Designing a minibinder against RNA polymerase sigma-24

The target was RNA polymerase subunit sigma-24 from Gammaproteobacteria.

Target sequence: MIDFKAGDLMAFNLLYARHKGPSYRYMLKQCSDQSMADDLMQELWGKLINAKESYEPTAKFTTWLYTIAHHVLVDHHRRFARQQLPLESDTDVESLTIVDIHSPEQQTVANQQKKTINYCLKRLPAIQLETFLLKQETDLNLEQIAEIVDCSLEAAKSRLRYAYQSLRKCLSLNIVTGEQ

Starting binder sequence: SESFSELLKRMIKLMDSGDPEEAEEEIPELIKEFKDFAKSTDDDDVRDQISYLILLALQFREELSS

All structures and effects on binding described here were computed, and none was measured.

The first mutant replaced L with Y at position 8, in the binder's first helix, and was a much poorer predicted binder. Leucine had rested against the target's Q113 and I175, and tyrosine added I117. However, binder F4 lost I117, and binder K9 and I12 lost the target's T177, suggesting that the larger ring crowded out its neighbours.

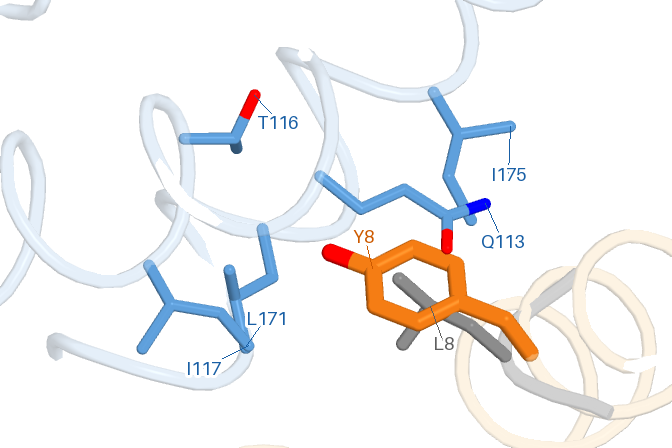
L to Y at position 8 near target Q113, I117 and I175, with the old side chain gray, the new one orange and target residues blue. The close-ups each come from a single predicted structure, whose polar contacts are dashed; the text counts only contacts that most of the models share.

Three replacements came together next: M to K at position 15, in the first helix, and Q to I at 49 and L to E at 55, in the third. They were expected to reduce affinity sharply. Originally, M15 lay against target R168, Q49 hydrogen-bonded to target N118 and the K114 backbone, and L55 touched target Q136. The mutant could not be placed reliably. Charge repulsion near R168 or lost hydrogen bonds might have contributed, but no single replacement could be blamed.

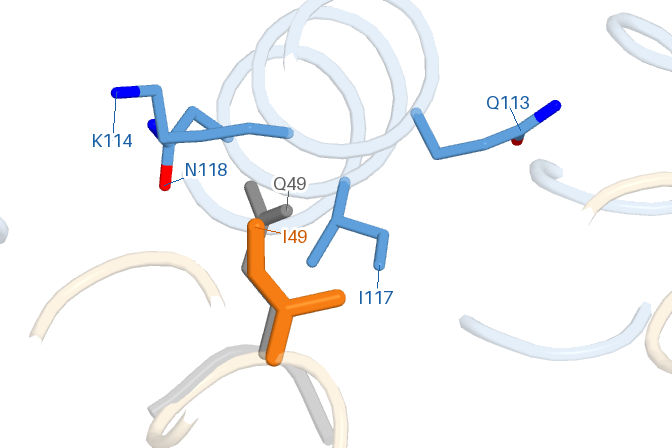
Q to I at position 49, with target Q113, K114, I117 and N118.

F to Y at position 60, in the third helix, left predicted binding about the same. Either ring leaned on target R168, and the added hydroxyl found no partner on the target. The starting sequence remained the working design.

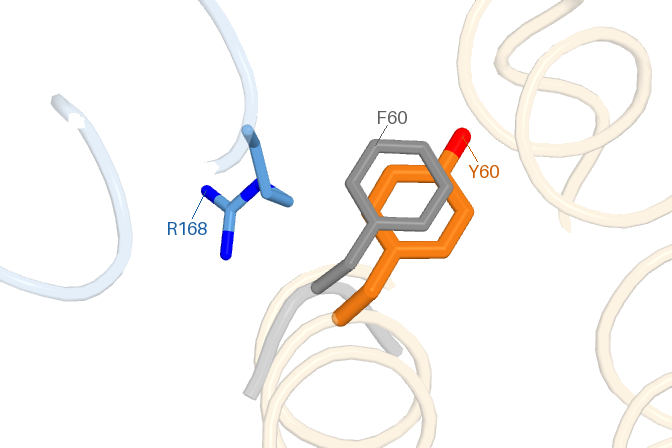
F to Y at position 60, beside target R168.

Q to N at position 59, also in the third helix, was predicted to boost binding. Asparagine kept glutamine's contact with target Y164 and added a hydrogen bond to target R168. The shorter side chain probably held its amide in a better place to accept that bond. This mutant became the working design.

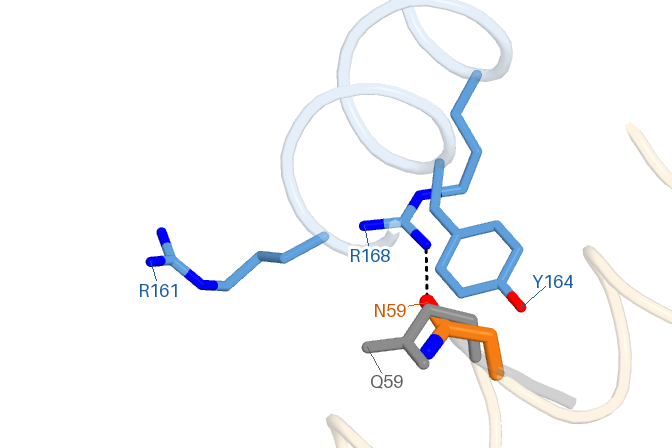
Q to N at position 59, with target R161, Y164 and R168.

A mutant combining I to N at position 12, D to N at 48 and L to F at 55 was far inferior by the score. In the first helix, N12 traded isoleucine's contacts with target L171, I175 and T177 for a hydrogen bond to S172. In the third, N48 gave up salt bridges to target R25 and K29, while F55 extended its reach to target F132 and K135. The binder shifted, and its S5 and L8 lost target Q113. The lost hydrophobic contacts and charge pairs plausibly outweighed the gains.

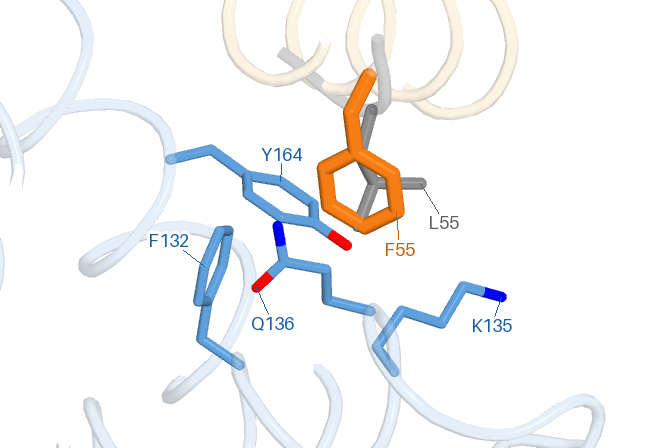
L to F at position 55, with target F132, K135, Q136 and Y164.

L to Y at position 8, now alongside N59, was predicted to diminish binding. The ring left target Q113 and settled among I117, L171 and I175. Once more, binder F4 lost I117 and binder K9 and I12 lost T177, so tyrosine again seemed to fit at its neighbours' expense.

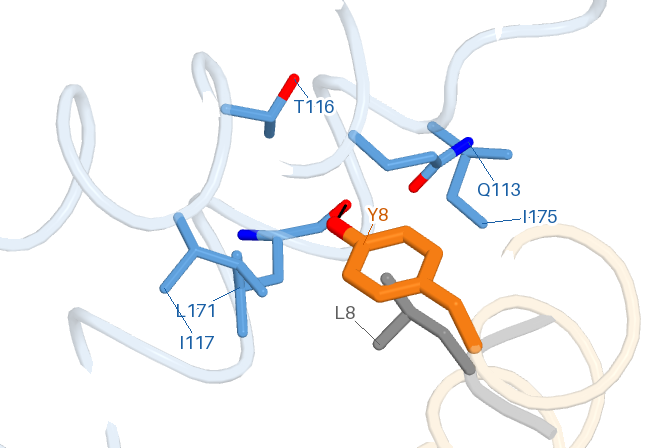
L to Y at position 8, with target Q113, I117, L171 and I175.

Replacing L with F at position 56, F with Y at 60 and E with I at 63, all in the third helix, made little difference to predicted affinity. F56 added target F132 to the existing Y164 and L167 contacts, and Y60 hydrogen-bonded to target R168. I63 lost the salt bridge to R168 and met target L160 and R161 instead. As the binder moved, its D16 took up pairing with R168, while its S5 lost a hydrogen bond to target Q113. Gains and losses apparently cancelled, and the working design stayed as it was.

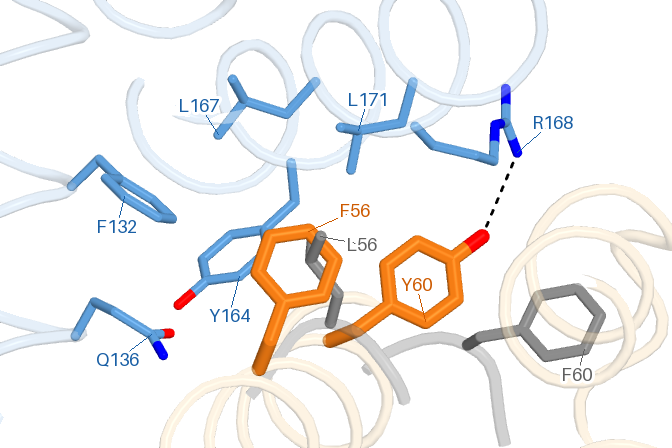
L to F at position 56 and F to Y at 60, with target F132, Y164, L167 and R168.

Another third-helix mutant carried Y to F at position 52, L to K at 55 and L to M at 64, and it was a better predicted binder. Y52 had hydrogen-bonded to target K29 and E137. Without the hydroxyl, and with the binder repositioned, F52 lay against target I117, F132 and Q136, its backbone hydrogen-bonding to Q136. K55 retained leucine's contact with Q136 and reached a target loop, forming a hydrogen bond to the T138 backbone and a salt bridge with D139. Lysine suits such a site because its long hydrocarbon stem ends in a positive charge. Neither residue at 64 touched the target consistently. The credit could not be divided here, and all three replacements entered the working design.

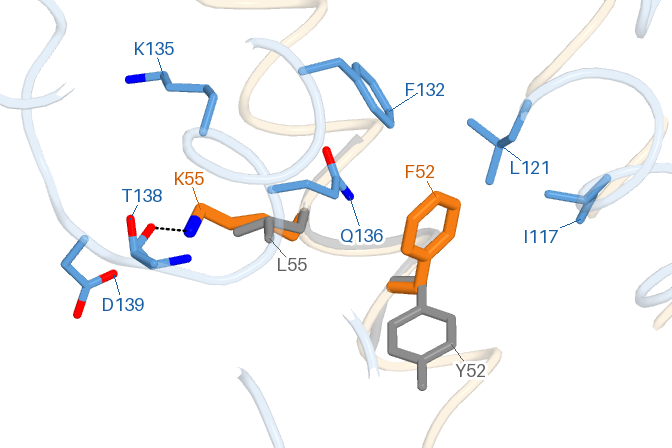
Y to F at position 52 and L to K at 55, with the old binder laid onto the new pose near target I117, F132, Q136, T138 and D139.

In this background, L to Y at position 8 was expected to enhance affinity. The ring kept target Q113 and exchanged I175 for I117. Binder D16 gained a hydrogen bond to target S172, although contacts with target V176 and R168 slipped. The earlier repositioning had already separated binder F4 from I117 and binder K9 and I12 from T177, so tyrosine could probably now cover I117 without its former cost. A replacement's value can depend on how the whole binder sits. Y8 joined the working design.

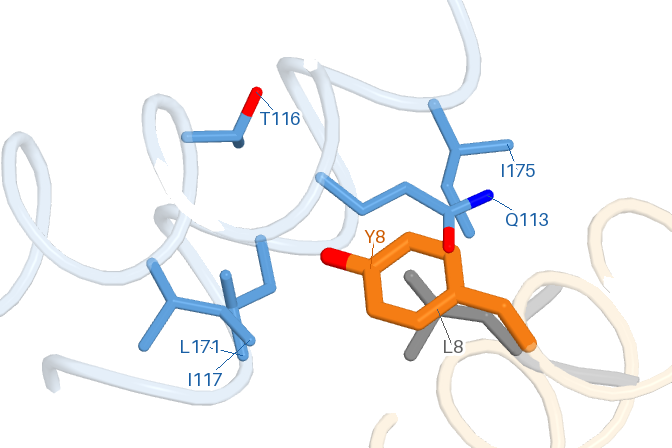
L to Y at position 8, with target Q113, T116, I117 and I175.

F back to Y at position 52 was predicted to diminish binding greatly. Tyrosine touched more of the target, including K29, L121 and L133, and hydrogen-bonded to E137. But the binder shifted, its K55 lost the bonds to target T138 and D139, and its D48 came close to the like-charged E137. Satisfying the hydroxyl seemed to draw the helix into a less favorable position.

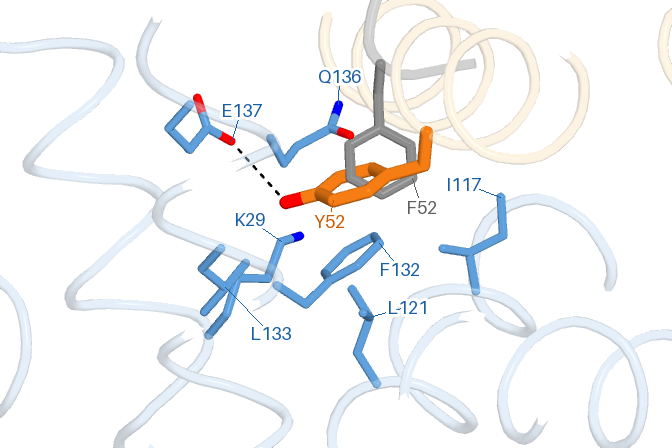
F to Y at position 52, with target K29, I117, L121, F132, Q136 and E137.

Together, D to A at position 43, N to V at 59 and E to D at 62 gave a much poorer predicted binder. Position 43, in a binder loop, had no stable target contact before or after. N59 had by now come to hydrogen-bond with the backbone of target K135, whereas valine merely touched K135 and Y164. In the same helix, E62 had formed a salt bridge with K135, which the shorter aspartate lost. Both polar links to K135 were gone, a likely reason for the result.

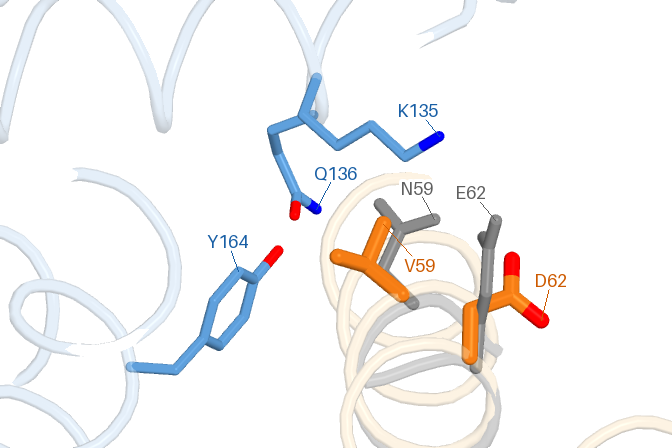
N to V at position 59 and E to D at 62, with target K135, Q136 and Y164.

F to Y at position 60, made in the current working design, was about level by the score. Both rings only grazed target Y164 and R168, so the hydroxyl presumably had little to influence. F60 stayed.

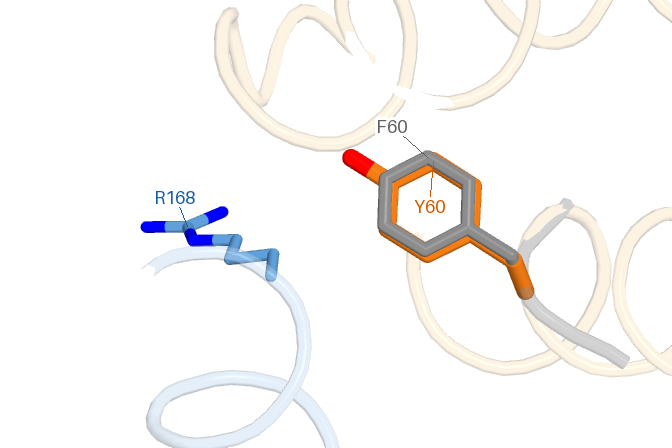
F to Y at position 60, near target R168.

F to T at position 52 was expected to reduce affinity substantially. Threonine touched target F132 and hydrogen-bonded to Q136 but lost I117. The binder moved, and its K55 no longer lay against Q136. A small polar side chain probably could not fill the space the ring had occupied.

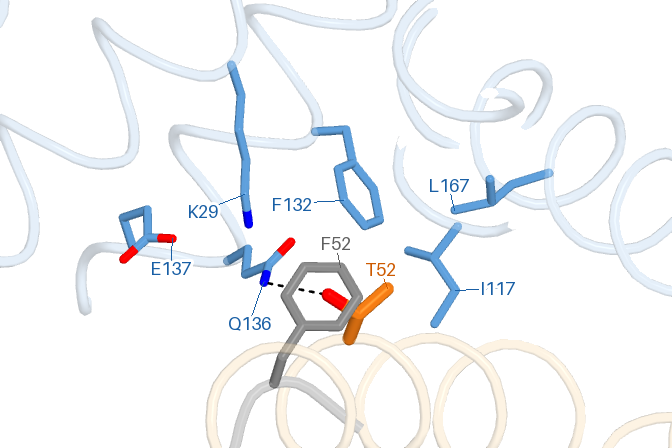
F to T at position 52, with target I117, F132 and Q136.

F to A at position 52 was far inferior by the score. No dependable bound structure emerged, so there were no new contacts to inspect. A methyl group could hardly span target I117 and Q136 as the ring had, which fitted a need for hydrophobic bulk here.

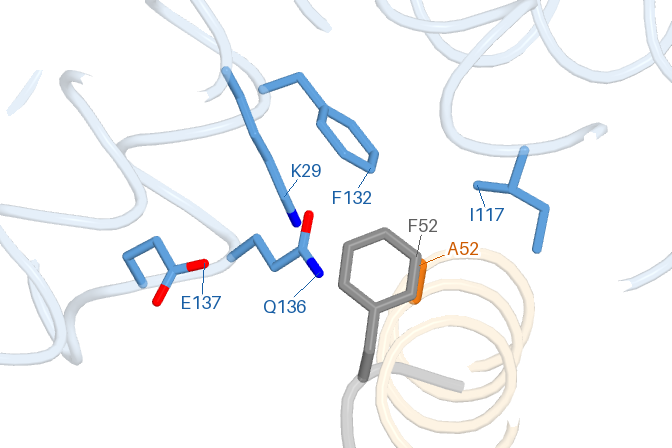
F to A at position 52, with target I117, F132 and Q136.

N to V at position 59, on its own, was predicted to diminish binding markedly. Valine stayed against target K135 but could not replace the amide's hydrogen bond to its backbone. Binder K55 also lost its salt bridge with target D139, and new polar contacts elsewhere apparently did not compensate. This replacement was therefore costly even without the changes at 43 and 62.

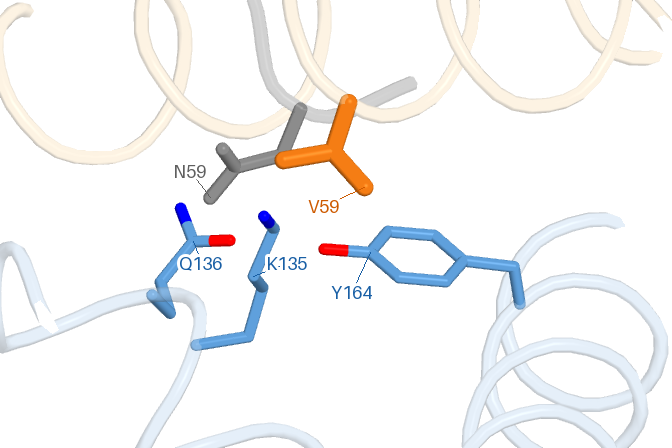
N to V at position 59, with target K135, Q136 and Y164.

L to E at position 56 yielded a far poorer predicted binder. Leucine had nestled against target F132 and Y164, while the glutamate mutant had no trustworthy placement. Burying a negative charge against these aromatic rings would likely be expensive.

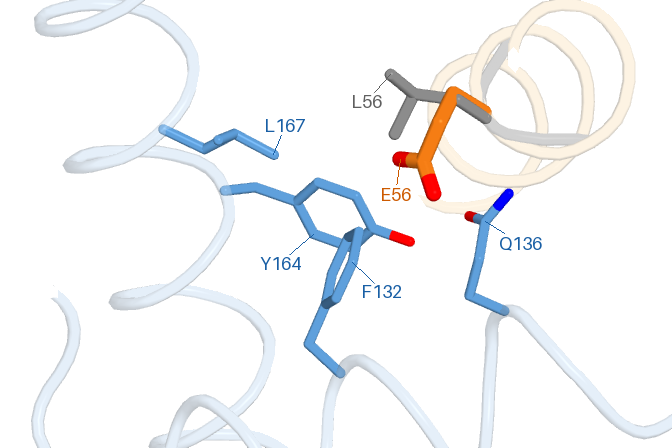
L to E at position 56, laid onto the earlier design's pose near target F132, Y164 and L167.

The best design overall carried Y8, F52, K55, N59 and M64. It was a far better predicted binder than the start, and its interface was modelled with confidence.

Final binder sequence: SESFSELYKRMIKLMDSGDPEEAEEEIPELIKEFKDFAKSTDDDDVRDQISFLIKLALNFREEMSS

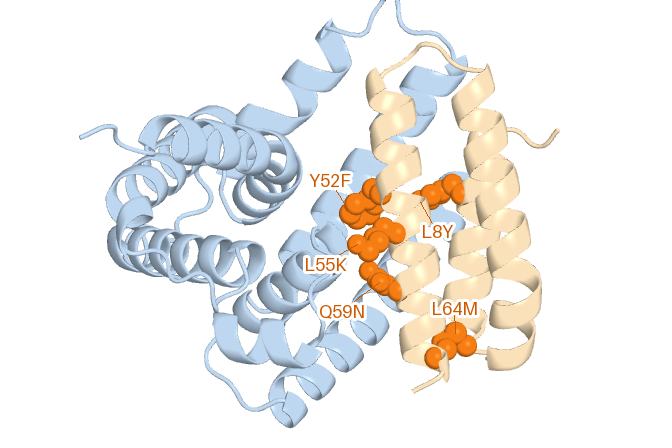
The final complex, with the target pale blue, the binder pale orange and side chains that differ from the start as orange spheres.

The predictions favor a hydrophobic centre on the binder's third helix: phenylalanine at 52 against target I117 and Q136, and a nonpolar residue such as leucine at 56 against target F132 and Y164. Around it they favor polar side chains of suitable reach: asparagine at 59 for the target's K135 backbone and, though never varied alone, lysine at 55 for target T138 and D139 and glutamate at 62 for K135. On the first helix, tyrosine at 8 suited target Q113 and I117 only after the third-helix changes, while the retained I12 covered target L171 and I175 and M15 met target R168. Position 60 accepted either phenylalanine or tyrosine. In this arrangement, the predictions argue against tyrosine or a small residue at 52, glutamate at 56 and valine at 59.